Biochemist: Which surface does the binder cover? The target is an alphaproteobacterial protein of unassigned function, possibly just one domain of it.

Target sequence: MAIRATAKPDDWKRLPFAAMSPIPYRAAFDPAQFAELAKGLRPEVMEDKWFIYLDGLDLCFHRSWTGLGVYRVGFERHGETYRVVSALCAEPMLATHGAEYQARCLDFLVENLLLGGSKPFPRPADVAESAPGAFQHGFSGSGYREVPVVRRPWWTFWR

Starting minibinder: MKEKVKRLLKEIKKKLRKELGKKDFAELLKDLFEDALEIFKKHKLTASEAKYLFDEGVYELIKRYKGDLSTSDMNAVMKMVEAFEEKVDELEAQ

The predicted pose of the binder on its target:
Amino acid sequence: MAIRATAKPDDWKRLPFAAMSPIPYRAAFDPAQFAELAKGLRPEVMEDKWFIYLDGLDLCFHRSWTGLGVYRVGFERHGETYRVVSALCAEPMLATHGAEYQARCLDFLVENLLLGGSKPFPRPADVAESAPGAFQHGFSGSGYREVPVVRRPWWTFWR
Amino acid sequence: MKEKVKRLLKEIKKKLRKELGKKDFAELLKDLFEDALEIFKKHKLTASEAKYLFDEGVYELIKRYKGDLSTSDMNAVMKMVEAFEEKVDELEAQ
Repeated sequence: MAIRATAKPDDWKRLPFAAMSPIPYRAAFDPAQFAELAKGLRPEVMEDKWFIYLDGLDLCFHRSWTGLGVYRVGFERHGETYRVVSALCAEPMLATHGAEYQARCLDFLVENLLLGGSKPFPRPADVAESAPGAFQHGFSGSGYREVPVVRRPWWTFWR
Repeated sequence: MKEKVKRLLKEIKKKLRKELGKKDFAELLKDLFEDALEIFKKHKLTASEAKYLFDEGVYELIKRYKGDLSTSDMNAVMKMVEAFEEKVDELEAQ
């Protein structure tokens, strides 16, 4: 069992959050799971696409190359359970893919990058890729199995 | 190559620093986008290399920009990052 060092808010570049809107991510964790979440993720190599740290009871997700904040997840402790009570996504991210898609991406990051799971990556079905898995690698730096997710093209909203 | 990408990043940052104080944030961001895209095409970079250059340029711009950045400015940044990524992925896939 490898011991992962806890990421601190000033360990990496980070930028102020843009305007944020709720996404339908909900989850609950036991104290051992929350202790793993609280360690976050400090980028070490170029393939590490996320800087994740706990600020109070808010788990903050930033892109490692730009420092841009994408997700902010608020927790409350209820007995022996840590519950997600707020999940926010940067509003510009919602223009391309909807709130449900972003919640699935957030769940992927939490479960796979922080808790060591192997959930499949939700790949947009109509995204251009230079090679299989390139979109996922750009998002997470990883090569998990994928499931296609159909999204409505933006132009269909103009009819 | 790694050394080629480092040199191009230095050139992007140098141009950006020269233009600070001469242009507003929206103009600087637009110029950065166009410059990174031109470099992608001219130097036959991979999409990943081009994204790295643009992303590092975005961080440099925001770090060095002396005015307050509004929520609207940050929204524009995020939209431009996504647009750049989609553009170079599309071009590389062709």

Structural biologist: Mostly loops. The binder's helix 3 lies against the target's Lys13, Leu15, Met46, Trp65 and Thr66, while helix 4 runs across Ala18, Leu68, Pro92 and Met93 and reaches Thr96 and Ser130. All structures and effects here are computational predictions, judged at the interface rather than measured. Each variant is compared with the reference, the best design so far.

Biochemist: What happens to binding with Y52I+D55W+Y59W+M78L?

Structural biologist: The binder's Tyr52 and Asp55 flank the target's Trp65, Tyr59 lies against Lys13, Leu15 and Thr66, and Met78 meets Leu68, Ala90, Pro92 and Met93. Predicted binding deteriorates sharply. No reliable pose emerges; the tryptophans may crowd the interface, but no single mutation can be blamed.

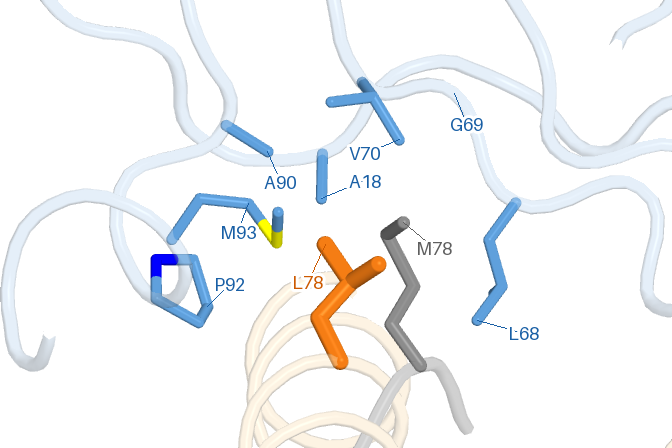
M78L near the target's Leu68, Ala90, Pro92 and Met93, with the old side chain gray, the new one orange and target residues blue. Throughout, dashed lines are the polar contacts of just the one model drawn; the text goes by what most predictions agree on, which may be fewer bonds.

Biochemist: Can you help me understand how M1F affects recognition?

Structural biologist: The binder's terminal Met1 has no consistent contact with the target. Predicted recognition suffers. Phenylalanine reaches the target's Met46 and Trp65, which looks attractive, so the contacts don't explain the loss.

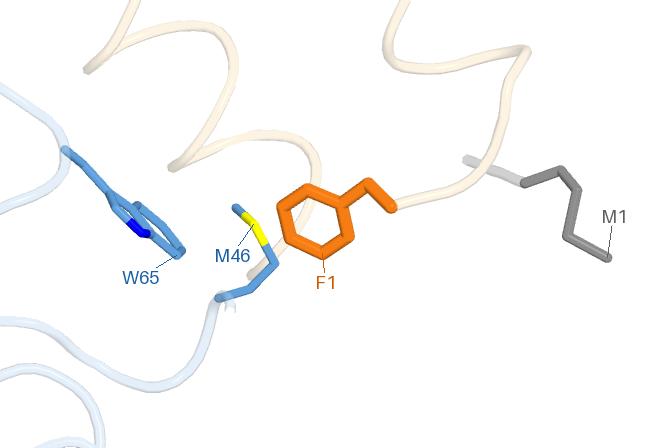
M1F beside the target's Met46 and Trp65, with the old binder laid onto the new pose.

Biochemist: Would D55N+I62L+V77I+E92D make it worse or better?

Structural biologist: The binder's Asp55 rests on Trp65 and Thr66, Ile62 on Leu15 and Val77 on Leu68, while Glu92 hydrogen-bonds to Ser130. Far worse, by prediction, with no dependable placement. Each mutation is conservative, but small changes of shape and charge may add up.

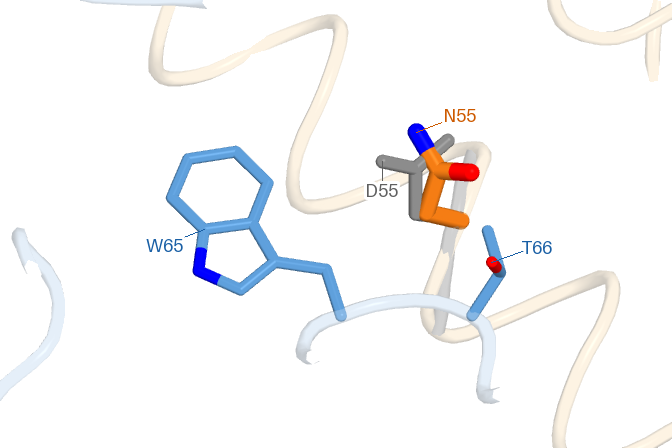
D55N near the target's Trp65 and Thr66, laid onto the earlier design's pose.

Biochemist: Tighter or looser after Y59K?

Structural biologist: That tyrosine spans the target's Lys13, Leu15 and Thr66. Much looser, the prediction says. This mutation alone leaves the pose uncertain. Lysine probably misses the ring's broad packing surface, and it would put a positive charge near Lys13.

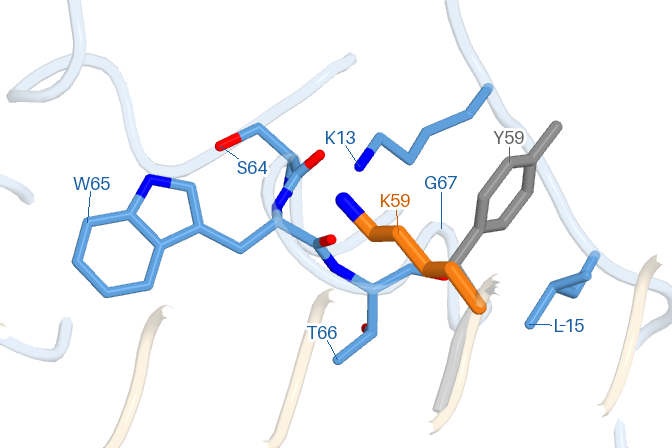
Y59K near the target's Lys13, Leu15 and Thr66, laid onto the earlier design's pose.

Biochemist: And what does N75S do to binding?

Structural biologist: Asn75, in helix 4, sits against the target's Pro92. Binding probably improves, and this variant becomes the reference. Serine only grazes Ala18, Ala19 and Pro92. A smaller side chain may let the helix settle without burying a polar amide.

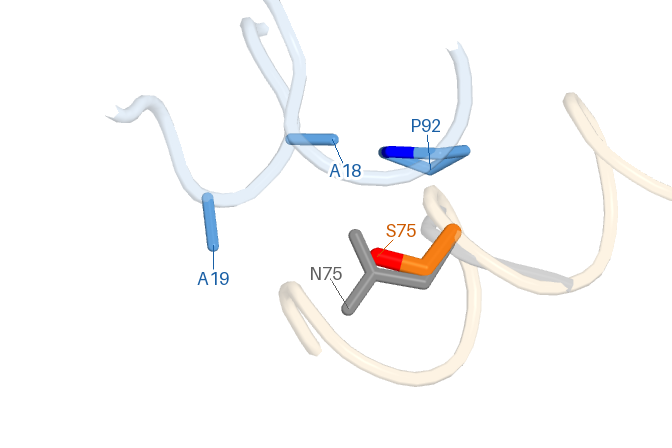
N75S beside the target's Ala18, Ala19 and Pro92.

Biochemist: How is recognition affected by E56K+Y59F+M78K+E82F?

Structural biologist: The binder's Glu56 forms a salt bridge with Lys13, and Glu82 hydrogen-bonds to Thr96; Tyr59 and Met78 hold the patches around Leu15 and Pro92. Predicted recognition suffers badly, and no convincing pose remains. A lysine facing Lys13 and another among hydrophobic residues are plausible culprits, though neither is isolated.

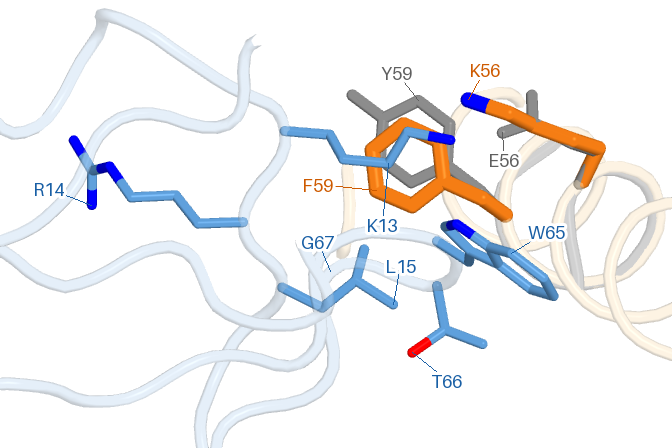
Y59F+E56K near the target's Lys13, Leu15 and Trp65, laid onto the earlier design's pose.

Biochemist: Hypothetically, is M1F worse or better on this reference?

Structural biologist: Here the binder's Met1 does lean on the target's Met46. Worse, in the model. Phenylalanine keeps that contact, so the cause is unclear, but both backgrounds favor methionine.

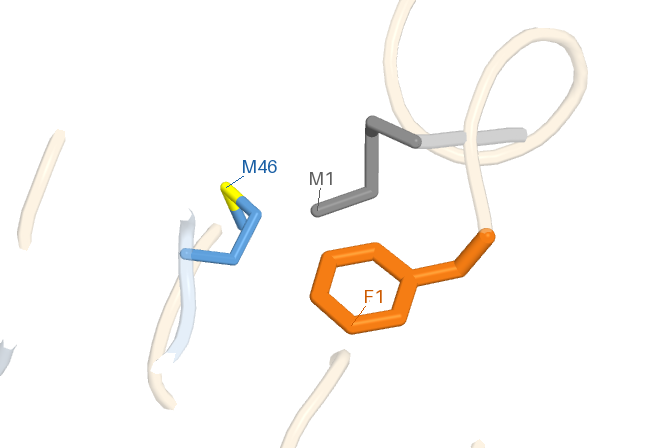
M1F next to the target's Met46.

Biochemist: Does M1V+E56L+Y59L+E92L tighten or loosen binding?

Structural biologist: Those binder residues supply the Met46 contact, the Lys13 salt bridge, the ring against Leu15 and the hydrogen bond to Ser130. It is predicted to loosen greatly, without a trustworthy pose. Aliphatic side chains cannot make those polar bonds, and losing Tyr59 may again matter.

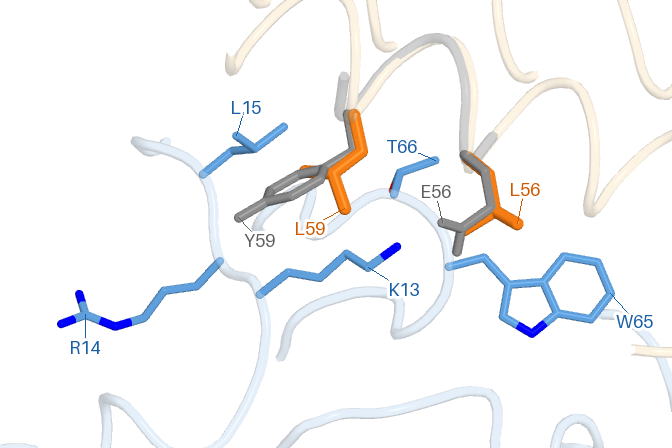
Y59L+E56L near the target's Lys13, Leu15 and Thr66, laid onto the earlier design's pose.

Biochemist: What happens when the binder carries D55N+E56F+E86A+E92K?

Structural biologist: These acidic residues meet the target's Trp65 and Thr66, Lys13, Thr96 and Ser130, respectively, Glu86 only faintly. Binding probably deteriorates severely. The binder's position becomes uncertain, perhaps because so much negative charge goes at once, including that near Lys13.

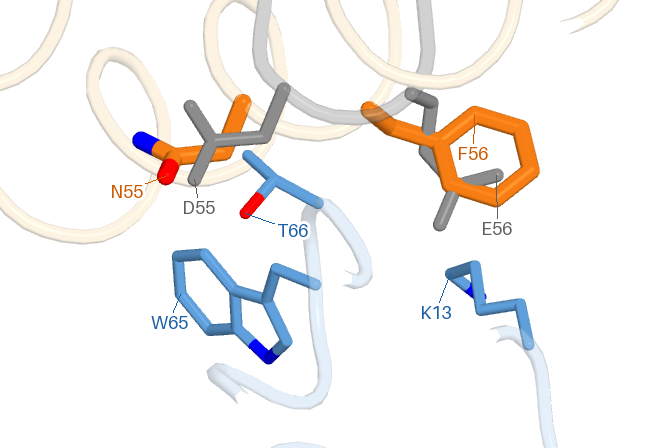
D55N+E56F near the target's Lys13, Trp65 and Thr66.

Biochemist: I wonder what V77A does to recognition.

Structural biologist: The binder's Val77 nestles against the target's Leu68. Recognition is expected to suffer. Alanine seems too short to maintain that hydrophobic contact, and a new one between the binder's Val81 and Thr66 apparently doesn't compensate.

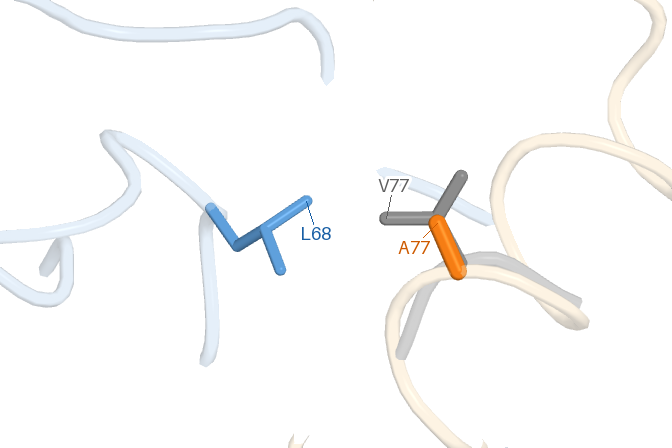
V77A opposite the target's Leu68.

Biochemist: Would I62T+M74A+E82K+E92M be better or worse?

Structural biologist: The binder's Ile62 and Met74 share Leu15, Met74 also covers Ala18, and the glutamates hydrogen-bond to Thr96 and Ser130. Worse, as modelled. Thr62 still meets Leu15, but Ala74 keeps only Ala18, and both hydrogen bonds disappear. Thinner packing, lost polar contacts or both could be responsible.

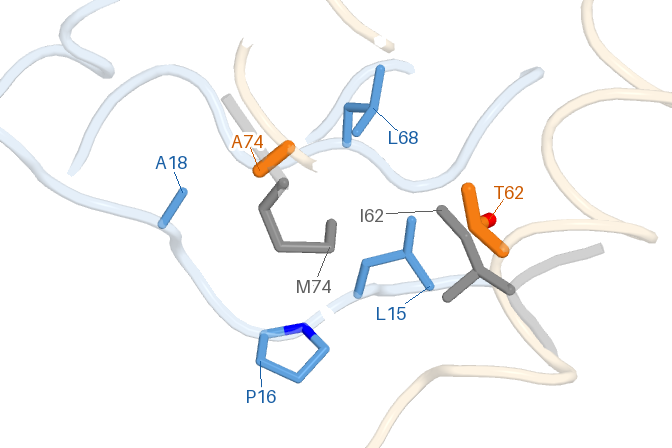
M74A+I62T around the target's Leu15, Ala18 and Leu68.

Biochemist: Tighter or looser with T71S?

Structural biologist: The binder's Thr71 brushes the target's Phe17, Ala18 and Ala19. Looser, by prediction. Serine skims only Ala19, and the binder's Met74 slips off Ala18. Threonine's methyl may help seat this end of helix 4.

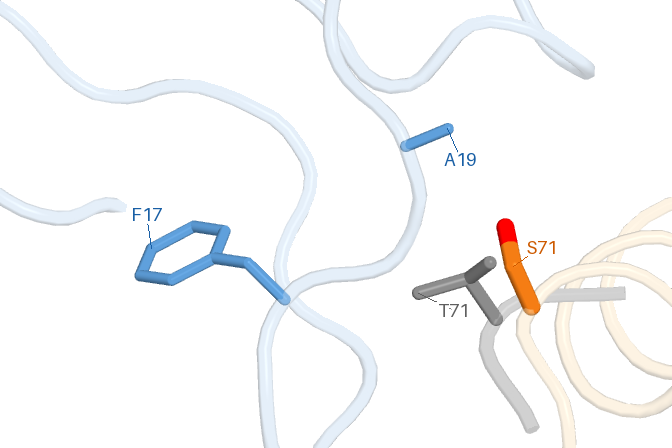
T71S near the target's Phe17 and Ala19.

Biochemist: What becomes of binding with S48M?

Structural biologist: Ser48, in helix 3, makes glancing contact with the target's Trp65. Binding probably stays level, so the reference is unchanged. Methionine lies against the tryptophan ring, but the added contact seems to earn little.

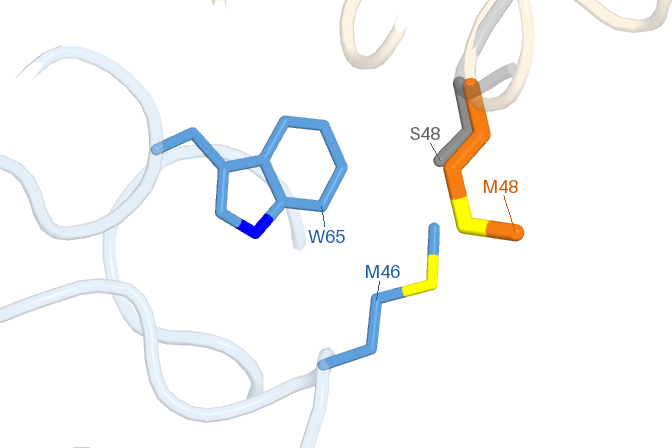
S48M beside the target's Met46 and Trp65.

Biochemist: Help me understand recognition with Y52R+S75V+E82F+A93T.

Structural biologist: The binder's Tyr52 covers Met46 and Trp65, Ser75 lies near Pro92, Glu82 bonds to Thr96, and Ala93 just reaches Glu129 and Ser130. Predicted recognition suffers greatly. Arg52 keeps tyrosine's partners, Val75 meets Pro92, Phe82 meets Met93 and Thr96, and Thr93 meets Ser130. But the pose shifts: Met74 loses Ala18, Val77 loses Leu68 and Met78 loses Ala90. Added bulk may be levering helix 4 away.

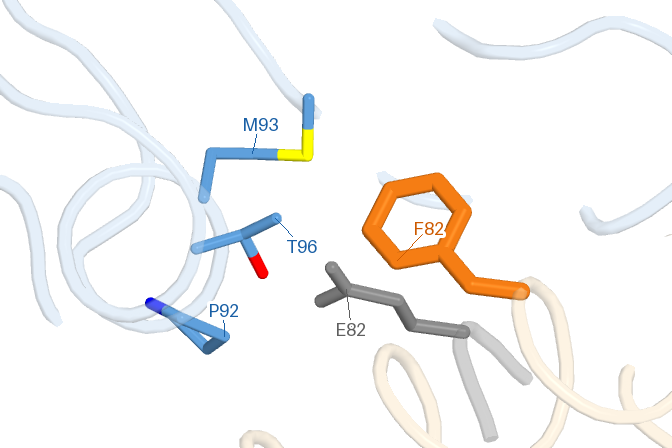
E82F near the target's Pro92, Met93 and Thr96.

Biochemist: Would S48M+E56S+T71D+D89E make it worse or better?

Structural biologist: The binder's Ser48 grazes Trp65, Glu56 pairs with Lys13, Thr71 skims the Ala18 loop, and Asp89 has no regular partner. Better, by prediction, making this the reference. Met48 now lies on Met46, Glu89 brushes Ser130, and the binder's Lys51 and Ser75 settle against Trp65 and Pro92. Yet the salt bridge goes, Glu82 and Glu92 lose contacts with Thr96 and Ser130, and Asp71 approaches the target's like-charged Glu91. Improved packing may outweigh those costs, but no mutation can be credited alone.

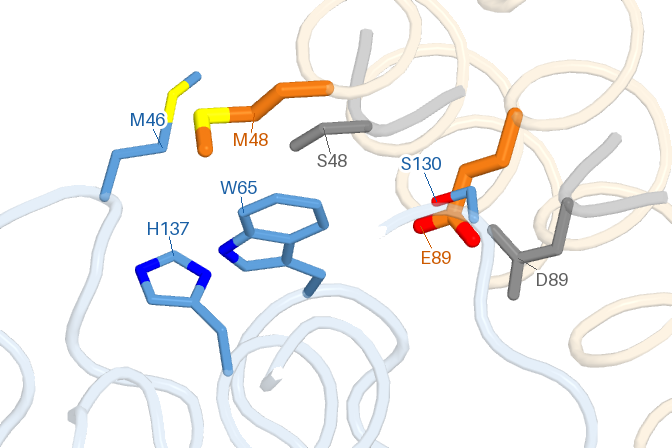
S48M+D89E with the target's Met46, Trp65, Ser130 and His137.

Biochemist: Which design is best overall?

Structural biologist: That one, carrying S48M+E56S+T71D+N75S+D89E. Its interface is confidently modelled, and its predicted binding is far better than at the start.

Final sequence: MKEKVKRLLKEIKKKLRKELGKKDFAELLKDLFEDALEIFKKHKLTAMEAKYLFDSGVYELIKRYKGDLSDSDMSAVMKMVEAFEEKVEELEAQ

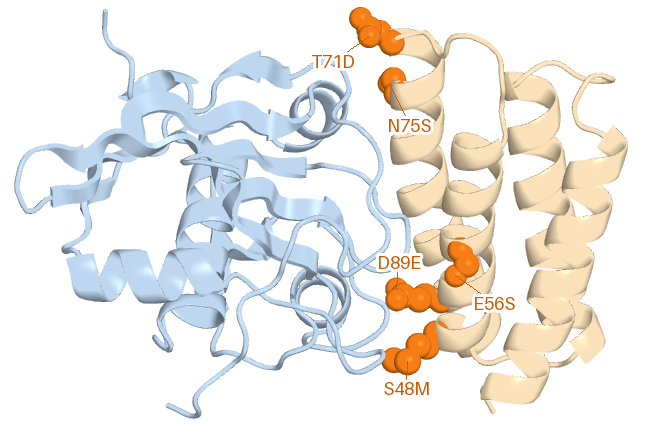
The final complex, with the target pale blue, the binder pale orange and side chains that differ from the start as orange spheres.

Biochemist: So what does this target want from a binder?

Structural biologist: The predictions favor close, largely hydrophobic packing. On the binder's helix 3, keep Tyr59 against Lys13, Leu15 and Thr66; every variant replacing it loses a reliable pose, though only lysine appears alone. On helix 4, they favor valine over alanine at 77, against Leu68, and small serine at 75, beside Pro92.

The binder's Tyr52 and Asp55 around Trp65, Ile62 on Leu15, Met74 on Ala18 and Met78 among Leu68, Pro92 and Met93 also carry the modelled interface, although they change only in combinations. The Lys13 salt bridge and the Ser130 hydrogen bond look dispensable, at least in the final design.

The predictions argue against lysine at 59, phenylalanine at 1, serine at 71 and, more tentatively, added bulk that displaces helix 4 from the hydrophobic patch.